# Side-chain requirements for a minibinder against CutA

The binder covered a mixed surface on the bacterial divalent-cation tolerance protein CutA: a pair of helices presenting small hydrophobic side chains among charged ones, an adjoining loop bearing proline and tyrosine, and strands with aromatic and acidic residues. All structures were computed, and every verdict on binding came from a prediction about the interface, with nothing measured.

Target sequence: MNPPAPSQVLIALSTAPDEAAATAIARAMVEARVAACVNIVPQLRSIYRWRGRVEEAGEWLLLIKTAADRRTDLQRVLDELHPYEVPELVFIDVVDGLPAYLRWVLDETREGTPGTAA

Starting binder sequence: GEEEERILREAREEAKREAKKAKDLVEAWRAAVKILKRAMRELGLEIGPKGKNPLARAIMRTAYEVGEEALEEKRREEEEQ

Predicted complex (target, then binder):
Amino acid sequence: MNPPAPSQVLIALSTAPDEAAATAIARAMVEARVAACVNIVPQLRSIYRWRGRVEEAGEWLLLIKTAADRRTDLQRVLDELHPYEVPELVFIDVVDGLPAYLRWVLDETREGTPGTAA
Amino acid sequence: GEEEERILREAREEAKREAKKAKDLVEAWRAAVKILKRAMRELGLEIGPKGKNPLARAIMRTAYEVGEEALEEKRREEEEQ
Repeated sequence: MNPPAPSQVLIALSTAPDEAAATAIARAMVEARVAACVNIVPQLRSIYRWRGRVEEAGEWLLLIKTAADRRTDLQRVLDELHPYEVPELVFIDVVDGLPAYLRWVLDETREGTPGTAA
Repeated sequence: GEEEERILREAREEAKREAKKAKDLVEAWRAAVKILKRAMRELGLEIGPKGKNPLARAIMRTAYEVGEEALEEKRREEEEQ
């Protein structure tokens, strides 16, 4: 039996074809509070098969810190802003981390938080 | 050809008009991306998982610029009033 868990932090991975797309997606995700932080890592070399050919492209890696309960909205934001019809998106469990940092990630991904006064 | 160029030019103009209606930058980008993706589909350009088509990638790169430019123009126009 799983104990009741606090909100779970996830790492999401995506890629973008250039810096402009990476920046727009990252800003949109943070502003929509579907991610607390997005690291943009340039100089990614992707080697893949497409329509029978092995191809290579330079890309930007998006390393996304989010909460598990934001997955659906994160995918929606990605789909709406990503230049690809089927963008890369996978989620990785975070098994542990600095408690204050994990709490910060959870706090910054609450829907409707800024501007909502108690 | 000329038809493709017209479609893209009209799509960019539409994207800018729609982005100017947005309340913030994310909505401006959303509008621009939606319109330019539709134009690429109309042209039969591939926008698969890795964006293999260089022309399609170049077109979509401008979507983010159009969103930003539309809001900058809106802000400047409002400041001049």

The 81-residue minibinder laid its second and third helices against the target's helices and loops, while the loop between them reached the strands. Each mutant was made from, and compared with, the best design so far, termed the incumbent.

## The face of the second helix

With p.Val33Gln, predicted affinity fell. Binder Val33 had rested against target Leu81, and a polar amide was probably a poor partner for that leucine. The mutant could not be placed reliably, leaving its contacts unknown.

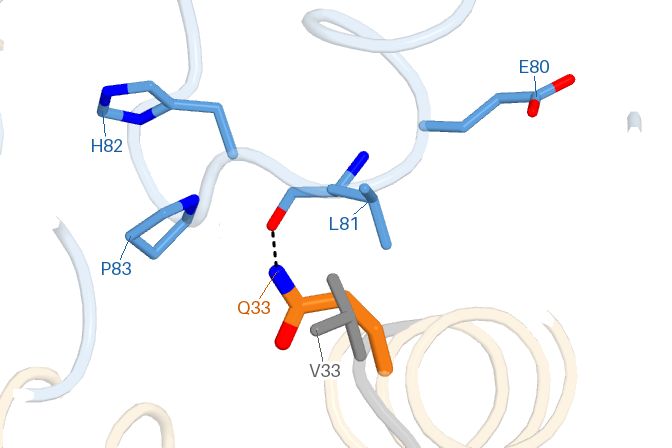
The p.Val33Gln site, with the old side chain in gray, the new in orange and target residues Glu80 to Pro83 in blue. Each close-up shows one of several predicted models, with close polar atoms joined by dashes; the discussion ignores those that don't recur across predictions.

The predicted effect of p.Lys37Gln was negative. Binder Lys37 had lain against target Pro83 and hydrogen-bonded to the target backbone at Asp79, His82 and Tyr84. Shorter, uncharged glutamine may have served those backbone carbonyls less well, although no dependable model of the complex emerged.

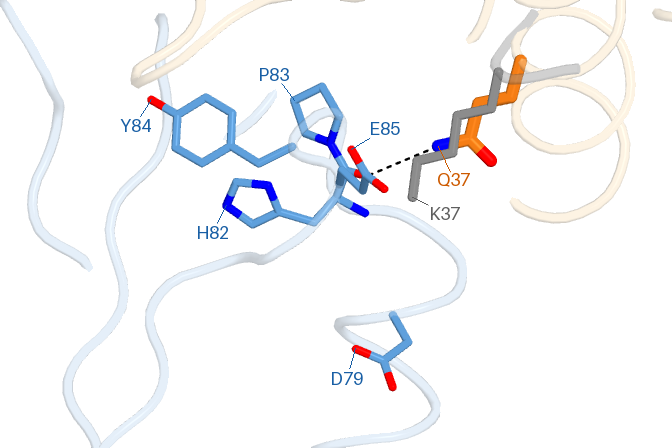
Mutation p.Lys37Gln beside target Asp79, His82, Pro83 and Tyr84.

Mutation p.Leu25Tyr left predicted affinity essentially unchanged. Binder Leu25 had lacked a steady partner, whereas tyrosine met target Ala24 and hydrogen-bonded to the backbone of target Ala20. Salt bridges to target Glu85 and Asp18 disappeared elsewhere, perhaps offsetting the gain. The starting design remained the incumbent.

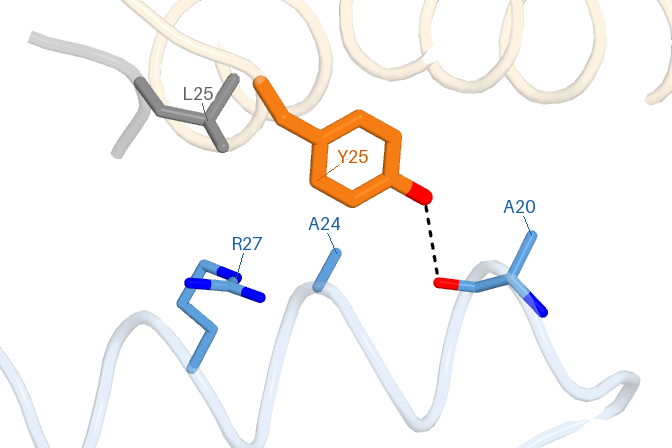
Mutation p.Leu25Tyr with target Ala20, Ala24 and Arg27.

## The binder loop and its flanking helices

With p.Gly51Leu, the modelled interaction became much stronger, and this mutant became the incumbent. Glycine had only grazed target Tyr84; leucine settled against both Pro83 and Tyr84. Binder Pro49 and Lys50 also extended their contacts with the target strands. The added side chain plausibly buried the two rings while steadying a flexible loop.

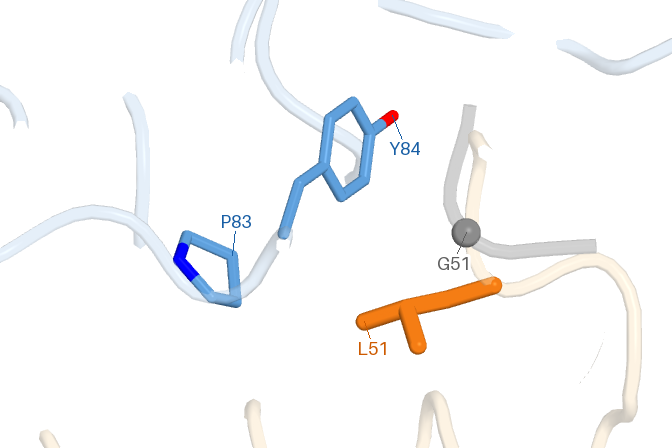
Mutation p.Gly51Leu beside target Pro83 and Tyr84.

Mutation p.Arg61Glu weakened the modelled interaction. Arg61, on the binder's third helix, had formed a salt bridge with target Asp18. Glutamate still touched that aspartate but brought like charges together, presumably turning attraction into repulsion.

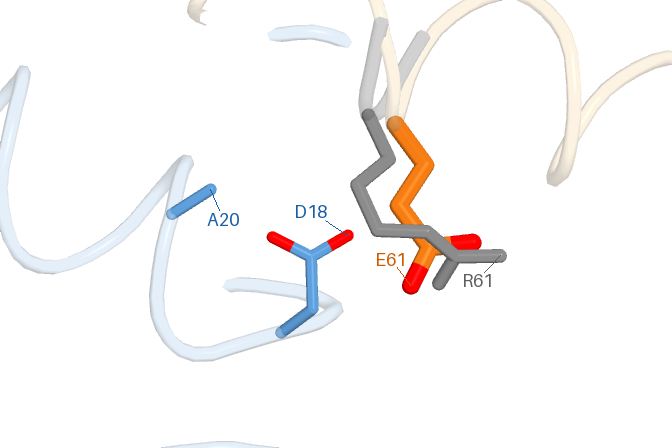
Mutation p.Arg61Glu with target Asp18 and Ala20.

For p.Lys50Met, predicted affinity fell sharply. Binder Lys50 had lain among target Ser46, Tyr48, Ala57, Glu59 and Tyr84, forming a salt bridge with Glu59. Methionine retained only the packing with Tyr48 and Glu59. Because it resembles lysine in shape but carries no charge, the result suggested that the site depended on the ammonium group.

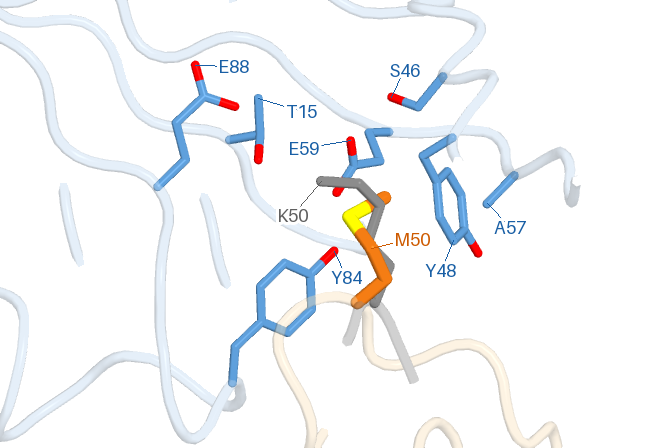
Mutation p.Lys50Met among target Ser46, Tyr48, Ala57, Glu59 and Tyr84.

The predicted effect of p.Lys52His was strongly negative. Binder Lys52 had merely brushed the strands, whereas histidine hydrogen-bonded to target Tyr48, Trp50 and Glu55. However, binder Pro49 lost target Tyr48, and binder Lys50 lost target Ser46 and Ala57. The new bonds may have come at the cost of the loop's overall fit.

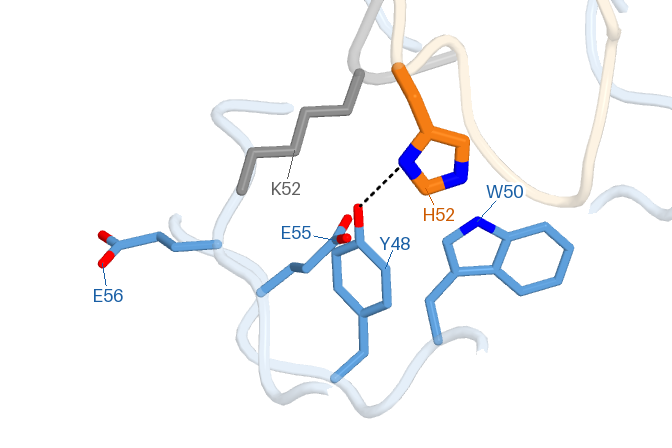
Mutation p.Lys52His near target Tyr48, Trp50, Glu55 and Glu56.

In the p.Leu25Trp + p.Pro49His + p.Lys50His mutant, the modelled interaction was far weaker. Binder Pro49 had contacted target Tyr48 and Trp50, binder Lys50 had paired with target Glu59, and binder Leu25 had scarcely reached target Arg27. Disruption of the loop was plausible, but no trustworthy arrangement was obtained, and the mutations' separate contributions were unresolved.

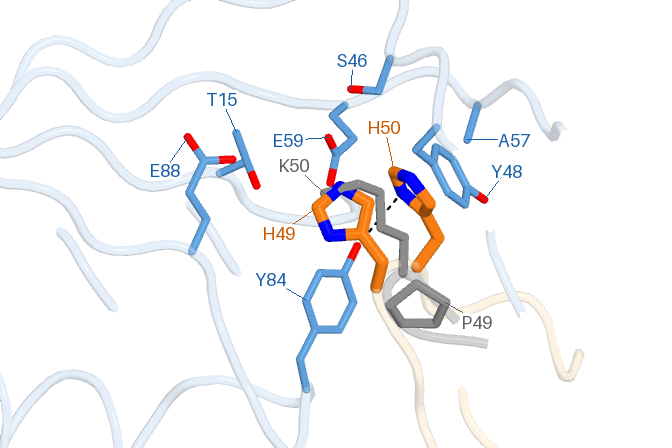
Mutations p.Pro49His + p.Lys50His with target Ser46, Tyr48, Glu59 and Tyr84.

Predicted affinity rose with p.Leu36Tyr, which was carried forward. Neither side chain at this second-helix position made steady contact with the target. A salt bridge appeared between binder Glu46 and target Arg51, but the contacts did not explain how tyrosine produced the gain.

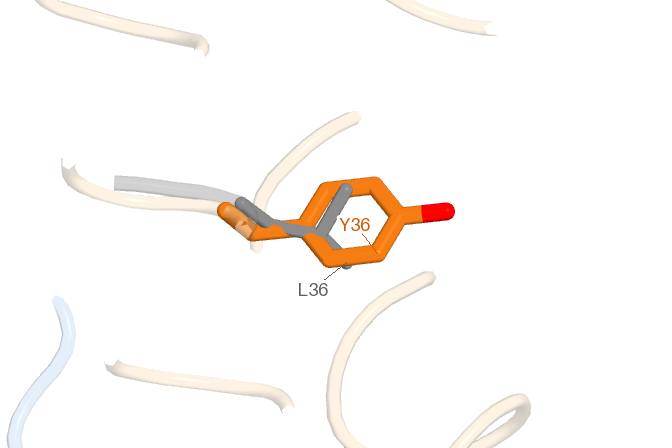
Mutation p.Leu36Tyr, with no target residue near enough to be drawn.

The combination p.Glu18Ala + p.Lys50Met + p.Lys52Gln had a large negative predicted effect. Position 18, on the binder's first helix, had no steady target contact before or after. Binder Met50 gained a backbone hydrogen bond to target Tyr48 but lacked the salt bridge to Glu59, and binder Gln52 gave up the packing against target Glu55. The earlier single mutant suggested that p.Lys50Met could account for much of the loss, without clearing the other mutations.

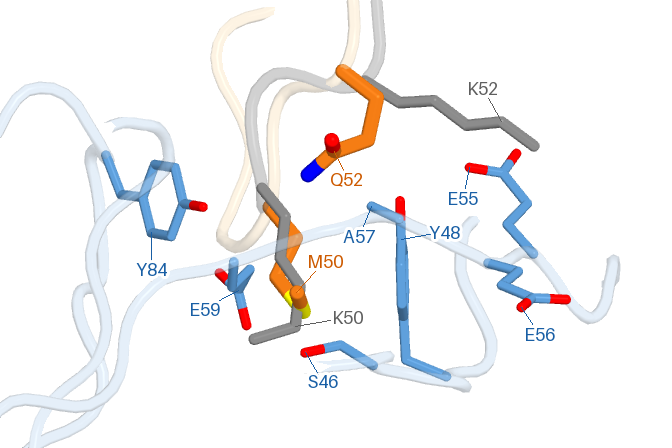
Mutations p.Lys50Met + p.Lys52Gln near target Tyr48, Glu55, Ala57 and Glu59.

## The target helices and the Pro83 loop

With p.Val26Leu + p.Trp29Tyr + p.Ile47Val, the modelled interaction grew stronger, and all three mutations entered the incumbent. Binder residue 26 moved from target Ala28 to Val77 and Leu81. Binder Tyr29 kept tryptophan's contact with target Ala24 and exchanged Arg27 for Ala28 and Leu81, while binder residue 47 had no steady partner in either form. Binder Leu25 now lay against target Arg27 and Glu31, and binder Lys52 formed a salt bridge with target Glu55. A closer fit between helices was a reasonable inference, though no single mutation could be credited.

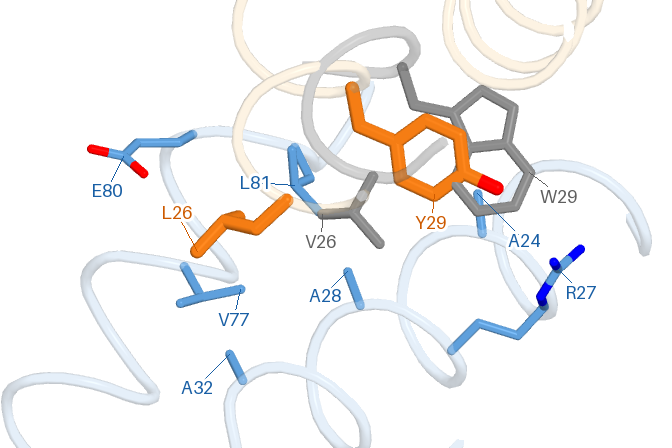
Mutations p.Val26Leu + p.Trp29Tyr with target Ala24, Arg27, Ala28, Val77 and Leu81.

Mutation p.Leu51Trp caused a steep fall in predicted affinity. Tryptophan contacted target Pro83 and Tyr84, as leucine had, but binder Glu46 lost its salt bridge to target Arg51. The contacts hardly explained so large a change; the indole may have been too bulky for the loop to sit properly.

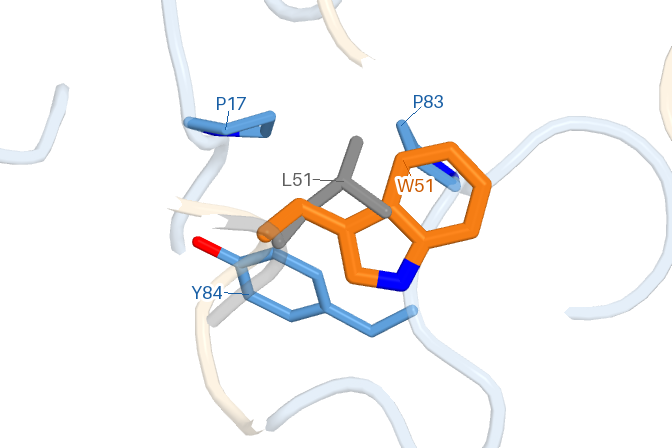
Mutation p.Leu51Trp beside target Pro17, Pro83 and Tyr84.

The modelled interaction became much weaker with p.Lys37Leu. In this incumbent, binder Lys37 had hydrogen-bonded to the backbone of target His82 and leaned on Pro83. Leucine could not supply that bond and only skimmed the proline. Together with the glutamine mutant, this pointed to a need for a long, positively charged donor.

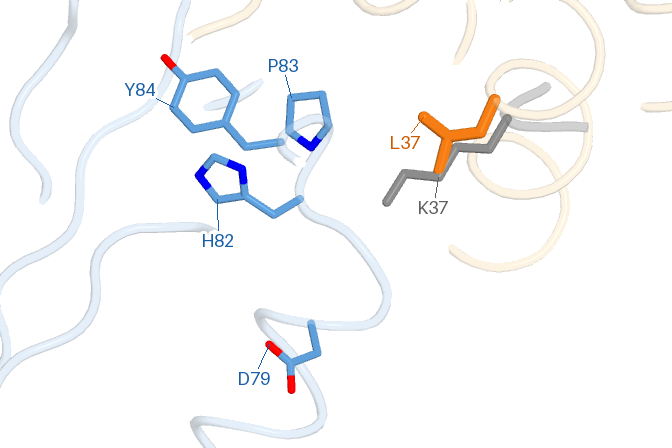
Mutation p.Lys37Leu with target Asp79, His82, Pro83 and Tyr84.

## The charged rim

For p.Leu25Met, the predicted effect was negative. Binder Leu25 had spanned target Arg27 and Glu31, but methionine held only Arg27, and binder Tyr29 lost target Ala28. The flexible, unbranched chain may have supported the neighbouring packing less well.

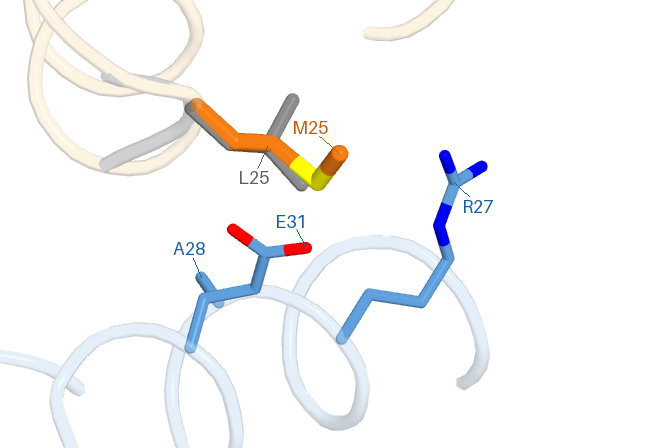
Mutation p.Leu25Met near target Arg27, Ala28 and Glu31.

Predicted affinity fell with p.Leu25Phe. The ring preserved leucine's contacts with target Arg27 and Glu31, yet binder Tyr29 again left target Ala28, now hydrogen-bonding to Arg27, and binder Lys52 lost its salt bridge to target Glu55. The extra bulk possibly shifted the binder. Tyrosine had been tolerated here, but in a background where position 25 started without a steady contact.

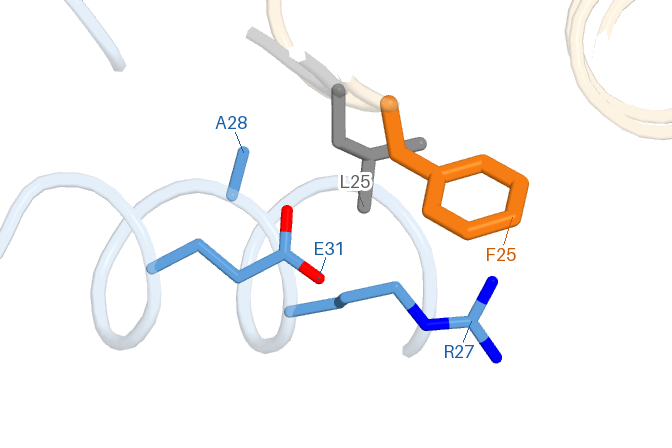
Mutation p.Leu25Phe beside target Arg27, Ala28 and Glu31.

Mutation p.Leu25Glu made the modelled interaction far weaker. Leucine's packing gave way to a carboxylate close to target Glu31, and binder Tyr29 lost both target Ala28 and Leu81. Charge repulsion, added to the lost hydrophobic contact, probably made this costlier than methionine or phenylalanine.

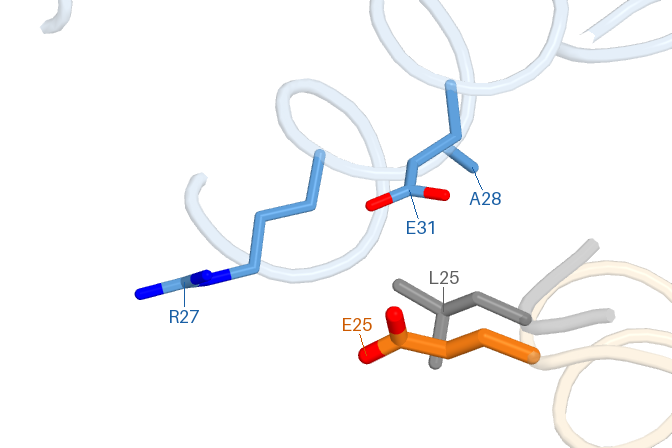
Mutation p.Leu25Glu with target Arg27, Ala28 and Glu31.

The predicted effect of p.Leu26Ala + p.Arg30His + p.Glu46Arg was roughly neutral, and the incumbent was retained. Binder Ala26 made only glancing contacts where leucine had met target Val77 and Leu81. Binder His30 still touched target Glu80 but lacked arginine's salt bridge, and binder Arg46 lost the pairing with target Arg51. A new salt bridge from binder Arg75 and a backbone hydrogen bond from binder Leu25, both to target Glu31, may have compensated.

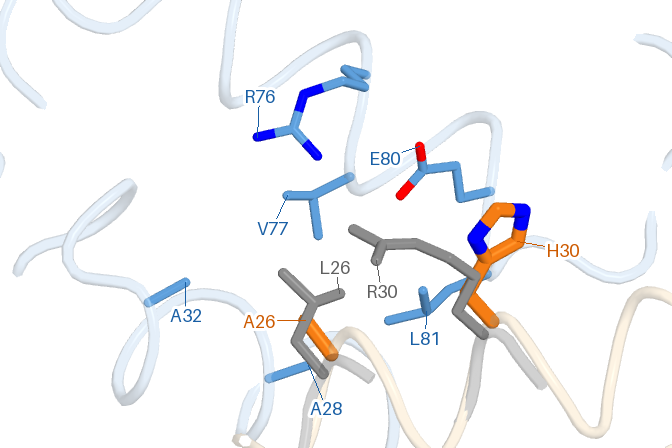
Mutations p.Leu26Ala + p.Arg30His near target Ala28, Val77, Glu80 and Leu81.

## The interface as a whole

The best design overall carried p.Val26Leu + p.Trp29Tyr + p.Leu36Tyr + p.Ile47Val + p.Gly51Leu. Its interface was modelled with confidence, and its predicted affinity stood far above that of the starting design.

Final binder sequence: GEEEERILREAREEAKREAKKAKDLLEAYRAAVKIYKRAMRELGLEVGPKLKNPLARAIMRTAYEVGEEALEEKRREEEEQ

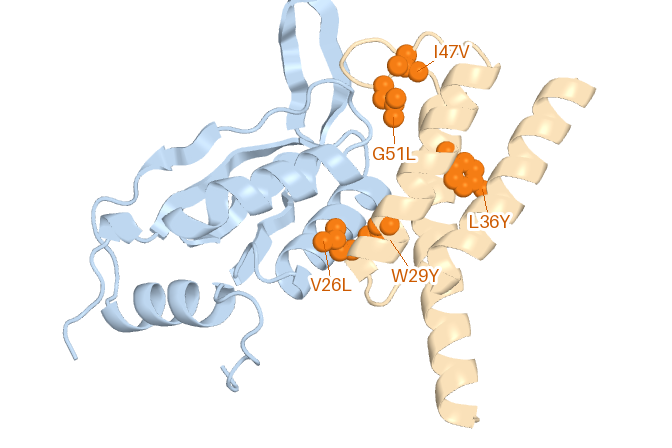
The final complex, with the target in pale blue, the binder in pale orange and side chains that differ from the start as orange spheres.

The predictions favoured a binder that held the target's His82 to Tyr84 loop and the adjacent strands with three side chains: lysine at position 37 to bond to the backbone, lysine at 50 to pair with target Glu59, and a medium-sized hydrophobe at 51, where leucine far outperformed glycine and tryptophan. Toward the target's helices and nearby Asp18, they favoured nonpolar Val33, branched Leu25 and positive Arg61 on the binder. Binder Leu26, Tyr29 and Val47 were supported only as a group, and Tyr36 seemed to act indirectly, while positions 26, 30 and 46 tolerated one joint replacement. The predictions argued against acidic residues facing target Asp18 or Glu31, neutral replacements for binder Lys37 or Lys50, and histidine at binder position 52, whose added bonds came with lost packing along the loop.